Engineer: The target is a YdhG-like domain-containing protein from Bacteroidota: MAQMSVNDILARYDEKIALLASQLRKFILDELKDIREIPDDSANIIGYGYGTGYKDMICTILLSKKGVKLGFYKGSELPDPNNILIGTGKIHRFAEIKSAPGIADPALKKMLIAAVAAHKKRQA

The starting nanobody, numbered sequentially along its chain, is: QVQLQESGGGLVQAGGSLRLSCAASGTISRILRWGWYRQAPGKEREFVAAILASGTTRYADSVKGRFTISRDNAKNTVYLQMNSLKPEDTAVYYCAVLRESPVTVLVLLYWGQGTQVTVSS

Folding the sequences together gives this model.
Amino acid sequence: MAQMSVNDILARYDEKIALLASQLRKFILDELKDIREIPDDSANIIGYGYGTGYKDMICTILLSKKGVKLGFYKGSELPDPNNILIGTGKIHRFAEIKSAPGIADPALKKMLIAAVAAHKKRQA
Amino acid sequence: QVQLQESGGGLVQAGGSLRLSCAASGTISRILRWGWYRQAPGKEREFVAAILASGTTRYADSVKGRFTISRDNAKNTVYLQMNSLKPEDTAVYYCAVLRESPVTVLVLLYWGQGTQVTVSS
């Protein structure tokens, strides 16, 4: 019963937000093989990690009435040569996802790859 | 594919009521959300109301207390009861359906053709 599907969470939002978030979801699942999808409907977040704990998280889809963001666990430590990350906290960063072409930006794929590499380094 | 047909629009005086209907046909399984949207001339399309598969309803602030969305599963039809209509409610009203893809994680969005609602003062 904890068992709102990811699509049930997305459907809570306006059609453009739900559609865009589903496209981001497909991109993440296509790029990050065997990653676990961990929906949290109380926080309107879909987590992605190689494990079940907070420290195993690679990235998150963050949903609001204003749009879609891709959050990066310990994003402050990731290389960001194209300045796609925003946020003022000490540890976490996010990228705004404004459109489908934005998902196709190579800078976003490079950031996902960097996040996985950082996670692997933390596990060593 | 889902085909949506709206009906029930028309001309009504301020303070009056209309009931819009949106009948779905085609592949009507896996529907996540029915929505009503509207677009006045020269304005962007805006959200009006939605009903989720769970039965949960949502409304834009501008219509809360005046509009009610409901669904008849036997008829694959969603309704928008519009009471206490105001001239600013004048718009083309569109039905939308958000559906799960059967083969990918994507959601699929379908729109009706729209029905005109005109509220005269």
């Amino acid at each position: 019963m904890a068992q709102m599907s990811v699509n049930d969470i997305l459907a809570r939002y306006d059609e453009k937000i739900a559609l865009l978030a589903s496209q981001l979801r497909k991109f993440i699942l296509d790029e990050l093989k065997d990653i676990r999808e961990i929906p949290d409907d109380s926080a309107n977040i879909i987590g992605y990690g190689y494990g079940t704990g907070y420290k195993d998280m690679i990235c998150t889809i963050l949903l609001s009435k204003k749009g879609v963001k891709l959050g990066f666990y310990k994003g402050s430590e990731l290389p960001d040569p194209n300045n796609i990350l925003i946020g003022t906290g000490k540890i976490h960063r996010f990228a705004e996802i404004k459109s489908a072409p934005g998902i196709a930006d190579p800078a976003l794929k490079k950031m996902l790859i960097a996040a996985v590499a950082a996670h692997k380094k933390r596990q060593a | 594919q889902v085909q949506l047909q709206e009906s029930g629009g028309g001309l009504v005086q301020a303070g009056g009521s209309l009931r819009l209907s949106c009948a779905a046909s085609g592949t009507i399984s896996r529907i996540l959300r029915w929505g009503w949207y509207r677009q006045a001339p020269g304005k962007e399309r805006e959200f009006v109301a939605a009903i989720l598969a769970s039965g949960t309803t949502r409304y834009a602030d501008s219509v809360k207390g005046r509009f009610t969305i409901s669904r008849d599963n036997a008829k694959n039809t969603v309704y928008l009861q519009m009471n206490s209509l105001k001239p600013e409610d004048t718009a083309v009203y569109y039905c939308a359906v958000l559906r799960e893809s059967p083969v990918t994680v994507l959601v699929l969005l379908y729109w009706g053709q729209g029905t005109q609602v005109t509220v005269s003062s």

Analyst: All structures and binding effects described here are computed predictions, not laboratory measurements.

Engineer: V105→Y/V107→N in the binder: good idea or bad idea for predicted binding?

Analyst: Bad idea; predicted binding drops sharply. In the starting CDR3 loop, V105 rests against target R25, K26 and L29, and V107 against target L19 and S22. The variant has no reliable bound structure. A bulky ring or a polar amide may fit poorly where compact hydrophobic side chains sit, but the two effects can't be separated.

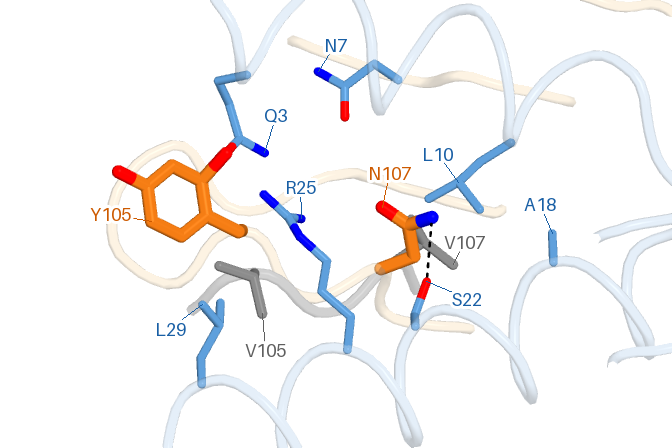
V105→Y/V107→N is shown with old side chains gray, new ones orange and target residues, including S22, R25 and L29, blue. Only one of the repeated predictions is pictured each time, with dashes for its possible hydrogen bonds; the text counts only contacts that most of the models share.

Engineer: What's the binding verdict on L32→Y/V107→N?

Analyst: Unfavorable: much weaker predicted binding. L32, in CDR1, originally lies against target N7, and again the variant can't be placed with confidence. Both variants share V107→N, which casts suspicion on the asparagine without isolating it.

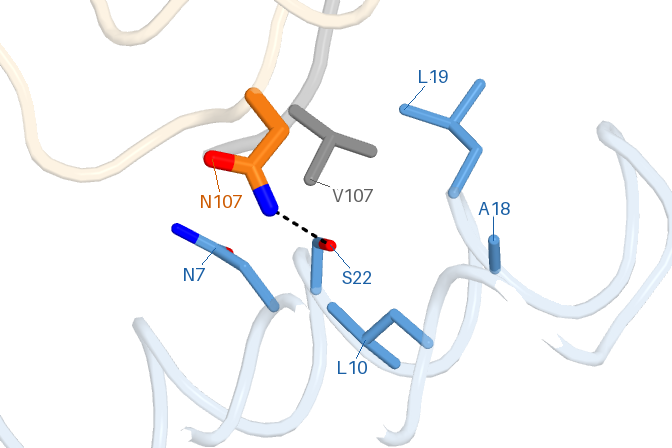
V107→N is shown with target N7, L10, A18, L19 and S22.

Engineer: Is R58→Y/T104→G expected to be affinity-enhancing or affinity-reducing?

Analyst: Expected to be enhancing. In CDR2, R58 hydrogen-bonds to the backbone of target R12 but puts two positive charges close together; neutral tyrosine only grazes that residue. In CDR3, T104 leans on target K26, whereas glycine makes backbone hydrogen bonds to target N7 and R25. Binder R33 loses its salt bridge to target D14, and binder W111 its contact with target E15. Less repulsion or the new bonds could explain the gain. This becomes the parent sequence.

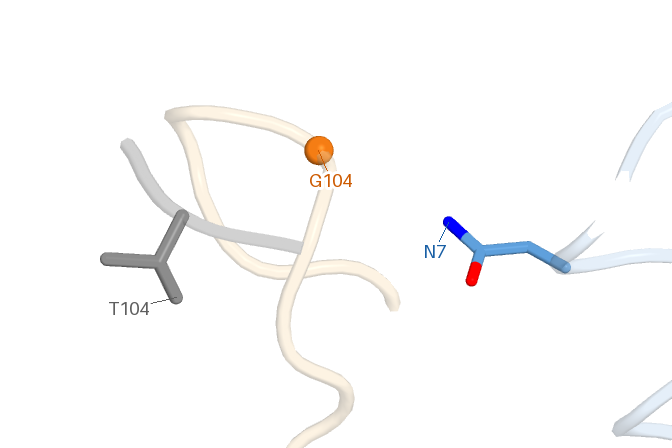
T104→G is shown near target N7, with the old binder laid onto the new pose.

Engineer: R33→K: good idea or bad idea?

Analyst: Good idea, predicted affinity rises. At this CDR1 position, lysine keeps arginine's hydrogen bonds to the backbone of target A11 and Y13, though here it lacks the packing and salt bridge with target E15. The contacts don't explain the gain. K33 joins the parent sequence.

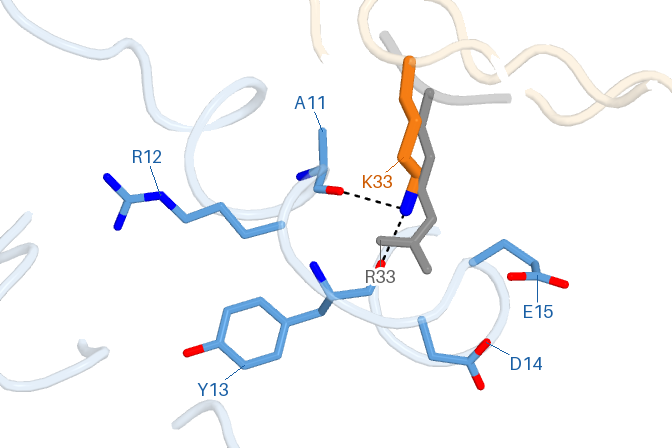
R33→K is shown with target A11, R12, Y13, D14 and E15.

Engineer: What's the binding verdict on S29→G/V103→T?

Analyst: Favorable: stronger predicted binding. Neither position 29 in CDR1 nor 103 in CDR3 touches the target consistently, before or after. An indirect effect on loop shape is possible, but neither change can be credited individually. Both enter the parent sequence.

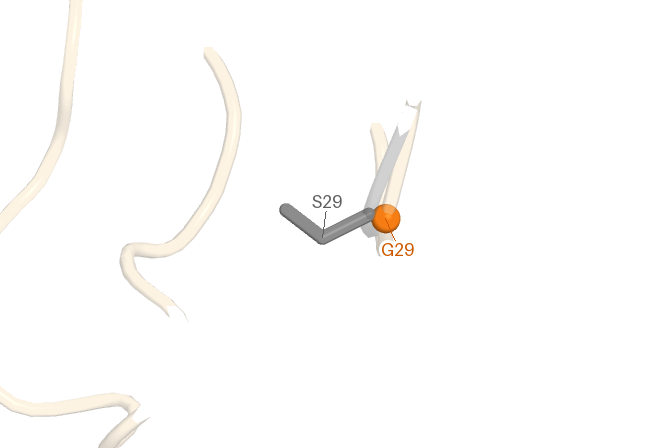
S29→G is shown with no target residue close enough to draw.

Engineer: Is L108→P expected to enhance or reduce affinity?

Analyst: Expected to reduce it greatly. L108 in CDR3 only brushes target L19, yet the variant has no dependable pose. Proline restricts the backbone and removes its amide hydrogen, so it may distort the stretch that positions the neighboring binder residues.

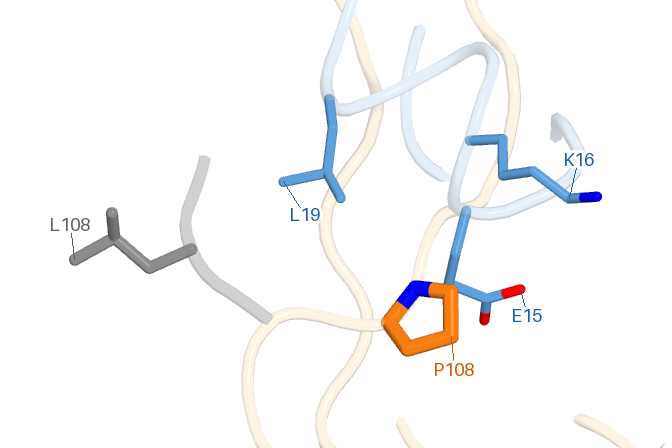
L108→P is shown near target E15, K16 and L19, with the variant laid onto the earlier pose.

Engineer: A53→L: good idea or bad idea?

Analyst: Neither, really. Predicted binding holds steady. A53 in CDR2 has no lasting target contact, and leucine just reaches target D8. A glancing touch on a charged residue probably offers a hydrophobic side chain little. The parent sequence keeps alanine.

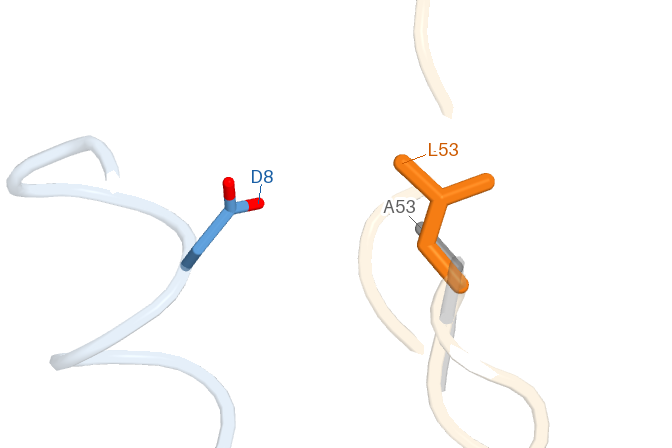
A53→L is shown with target D8.

Engineer: What's the binding verdict on G104→P/L106→G?

Analyst: Unfavorable: weaker predicted binding. Proline rests on target K26 but gives up glycine's backbone bonds to target N7 and R25. At CDR3 position 106, leucine's packing across target S22, Q23 and K26 gives way to a backbone bond with target N7. Binder V105 also loses its hold on target R25, K26 and L29. Either change could be loosening the loop.

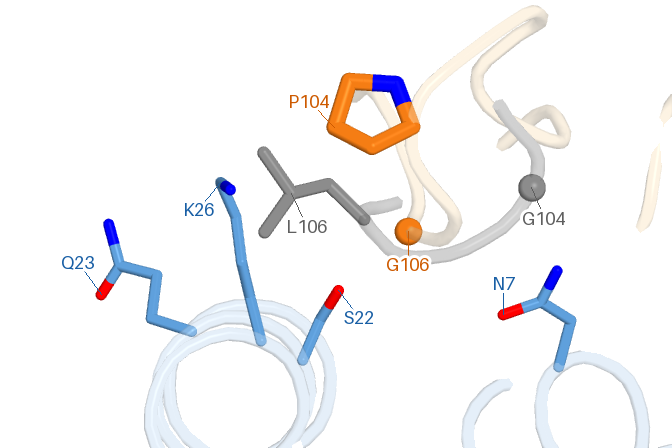
G104→P/L106→G is shown with target N7, S22, Q23 and K26.

Engineer: Is T103→V/G104→T expected to be affinity-enhancing or affinity-reducing?

Analyst: Expected to be neither. Both changes restore starting residues. Position 103 still makes no regular contact, while T104 trades the backbone bonds to target N7 and R25 for packing against target K26. Those bonds therefore look dispensable, hinting that R58→Y and S29→G matter more in the earlier gains. The parent sequence stays.

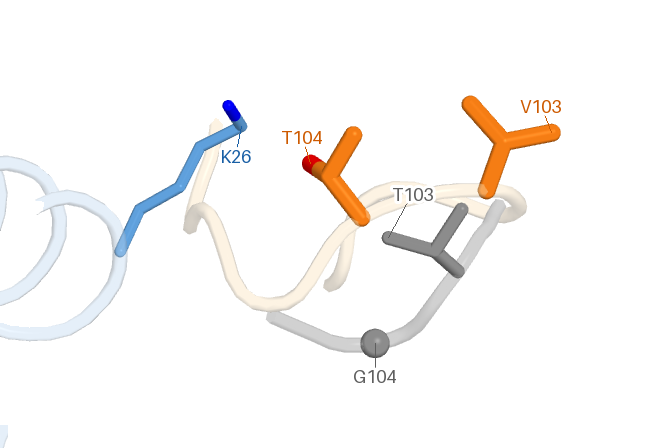
T103→V/G104→T is shown near target K26, with the old binder laid onto the new pose.

Engineer: R30→L/L52→V: good idea or bad idea?

Analyst: Bad idea; modelled binding drops steeply. R30 in CDR1 forms a salt bridge with target D8, which uncharged leucine can't replace. In CDR2, L52 sits against target A11, which the shorter valine hardly reaches. Binder V107 also loses contact with target N7. The lost charge pair is a plausible cause, though this variant alone can't establish that.

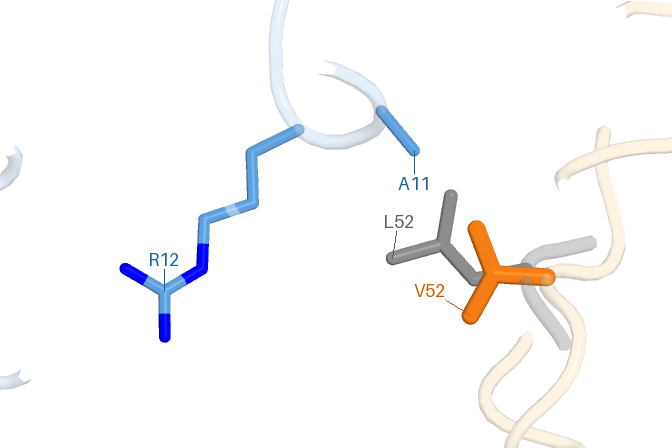
L52→V is shown with target A11 and R12.

Engineer: What's the binding verdict on L106→N?

Analyst: Unfavorable: weaker predicted binding. Leucine lies across target S22, Q23 and K26, while asparagine only skims target N7, S22 and K26. Binder V105 comes away from target L29, and binder V107 from target A18 and S22. Even polar residues offer carbon surfaces, and leucine probably uses these to seat itself and its neighbors.

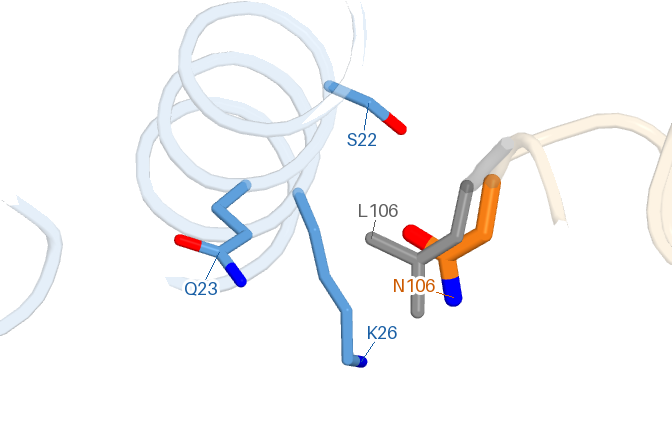
L106→N is shown with target S22, Q23 and K26.

Engineer: Is L98→G/V105→N expected to enhance or reduce affinity?

Analyst: Expected to reduce it strongly. In the parent sequence's CDR3, L98 covers target A11, and V105 meets target K26 and L29 while its backbone bonds to target R25. No trustworthy pose emerges for the variant. Losing two hydrophobic side chains probably removes too much packing, but each one's share is unknown.

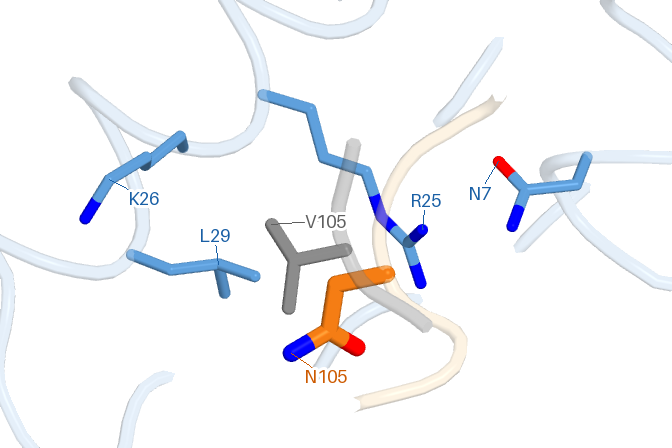
V105→N is shown near target N7, R25, K26 and L29, with the variant laid onto the earlier pose.

Engineer: L52→V by itself: good idea or bad idea?

Analyst: Neither, really. Computed binding is about the same. Contact with target A11 thins again, apparently at little cost. That points to R30→L, and its lost salt bridge with target D8, as the likely main problem in the earlier pair. The parent sequence retains L52.

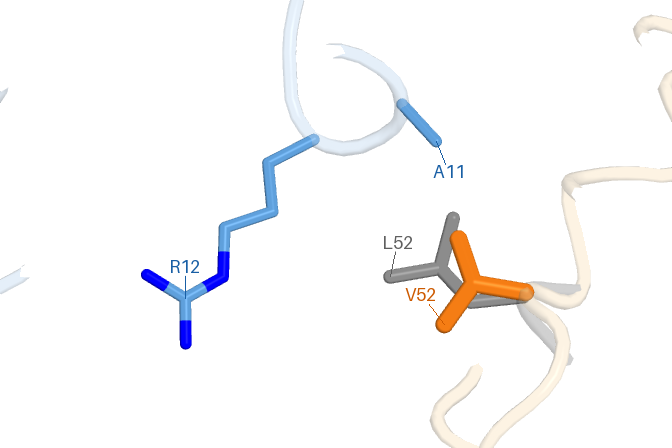
L52→V is shown beside target A11 and R12.

Engineer: What's the binding verdict on L52→I/V107→L?

Analyst: Indifferent: no real change in predicted binding. Isoleucine maintains the contact with target A11. L107 keeps the backbone bond to target S22 and the packing against target N7, A18 and S22, exchanging target L19 for L10. Binder L106 slips off target S22. Both positions seem to accept a similar aliphatic side chain, but neither change is carried forward.

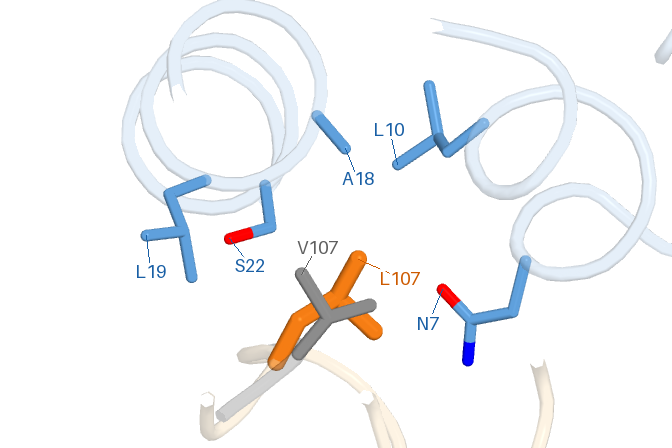
V107→L is shown with target N7, L10, A18, L19 and S22.

Engineer: Is L106→A expected to be affinity-enhancing or affinity-reducing?

Analyst: Expected to be reducing. Leucine's packing against target S22, Q23 and K26 gives way to faint contacts with target N7, S22 and R25. As with asparagine, binder V105 loses target L29, and binder V107 loses target A18 and S22. Alanine is nonpolar, so this position appears to need size too.

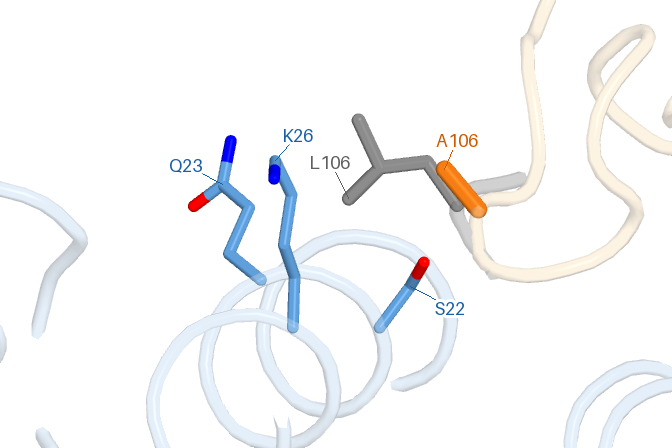
L106→A is shown with target S22, Q23 and K26.

Engineer: L32→Y/L98→T: good idea or bad idea?

Analyst: Bad idea; predicted binding falls a long way. The leucines rest against target N7 and A11 respectively, and the variant has no convincing pose. Tyrosine may crowd its site, and threonine may be too short and polar. Neither position is changed alone, so the cause remains uncertain.

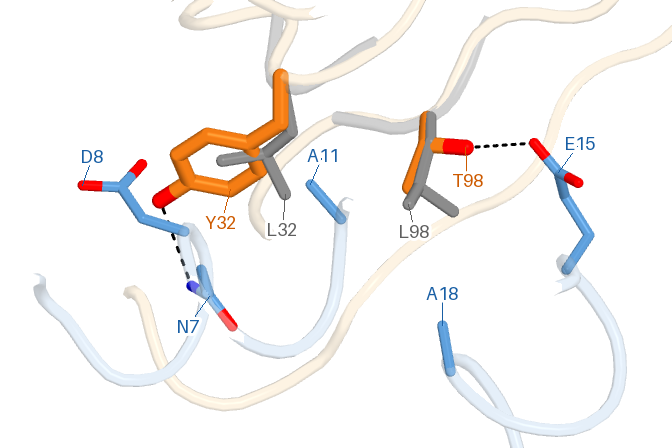
L32→Y/L98→T is shown with target N7, D8, A11, E15 and A18.

Engineer: What's the binding verdict on G104→Y/L106→G?

Analyst: Unfavorable: weaker modelled binding. Tyrosine preserves the backbone bonds to target N7 and R25. G106 gives up leucine's packing and merely grazes target N7, S22 and R25, while binder V107 loses target A18 and S22. Given the single changes at 106, the missing leucine is the likelier cause.

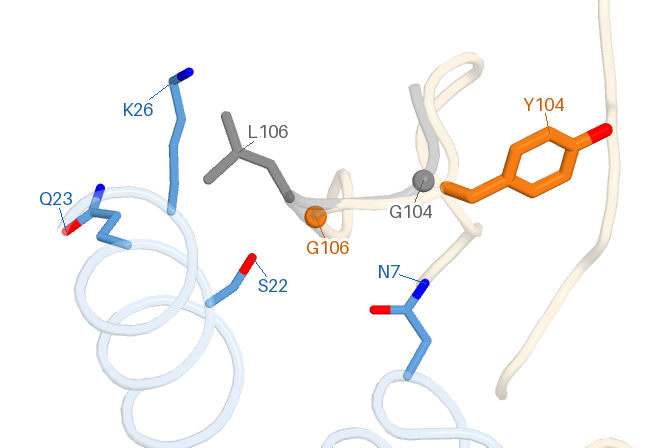
G104→Y/L106→G is shown with target N7, S22, Q23 and K26.

Engineer: Is Y58→R/V107→P expected to enhance or reduce affinity?

Analyst: Expected to reduce it severely. Y58 has only a light contact with target R12, but V107 nestles among target N7, A18, L19 and S22, with a backbone bond to that serine. The variant can't be placed reliably. Proline may disrupt that bond or the loop's shape, and arginine may restore repulsion with target R12.

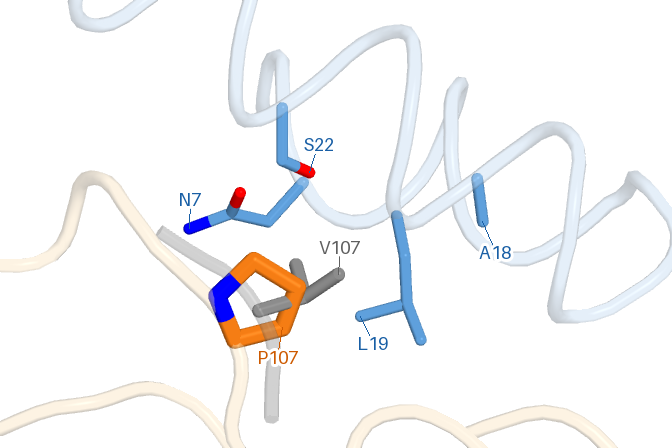
V107→P is shown with target N7, A18, L19 and S22.

Engineer: Which design comes out best overall?

Analyst: The parent sequence carrying S29→G/R33→K/R58→Y/V103→T/G104→T, predicted to bind far better than the start, with a confidently modelled interface: QVQLQESGGGLVQAGGSLRLSCAASGTIGRILKWGWYRQAPGKEREFVAAILASGTTYYADSVKGRFTISRDNAKNTVYLQMNSLKPEDTAVYYCAVLRESPTGVLVLLYWGQGTQVTVSS

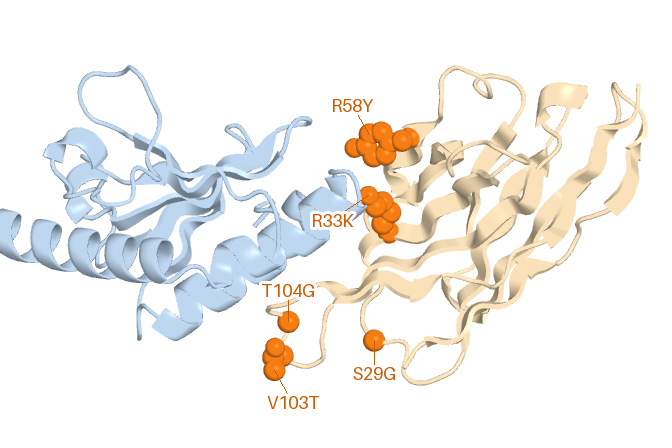
The final complex is shown with the target pale blue, the binder pale orange and side chains that differ from the start as orange spheres.

Engineer: What does this target want from a binder?

Analyst: The predictions favor a hydrophobic CDR3 stretch, V105, L106 and V107, along the target's helical surface from A18 to L29. The clearest case is leucine at 106, while 107 appears to take valine or leucine. Binder L32 and L98, against target N7 and A11, look worth keeping, though their evidence, like that for 105 and 107, comes from paired changes.

They also favor positive CDR1 side chains: R30 facing target D8, and lysine over arginine at 33. In the final model, binder K33 does form a salt bridge with target E15, which binder Y37 and L109 also contact. A neutral residue at 58 may suit the nearby target R12, and binder positions 52, 53 and 104 allow some variety.

The predictions argue against shrinking 106, removing the charge at 30 or placing proline at 108 and, less certainly, against proline at 107 or asparagine at 105 or 107.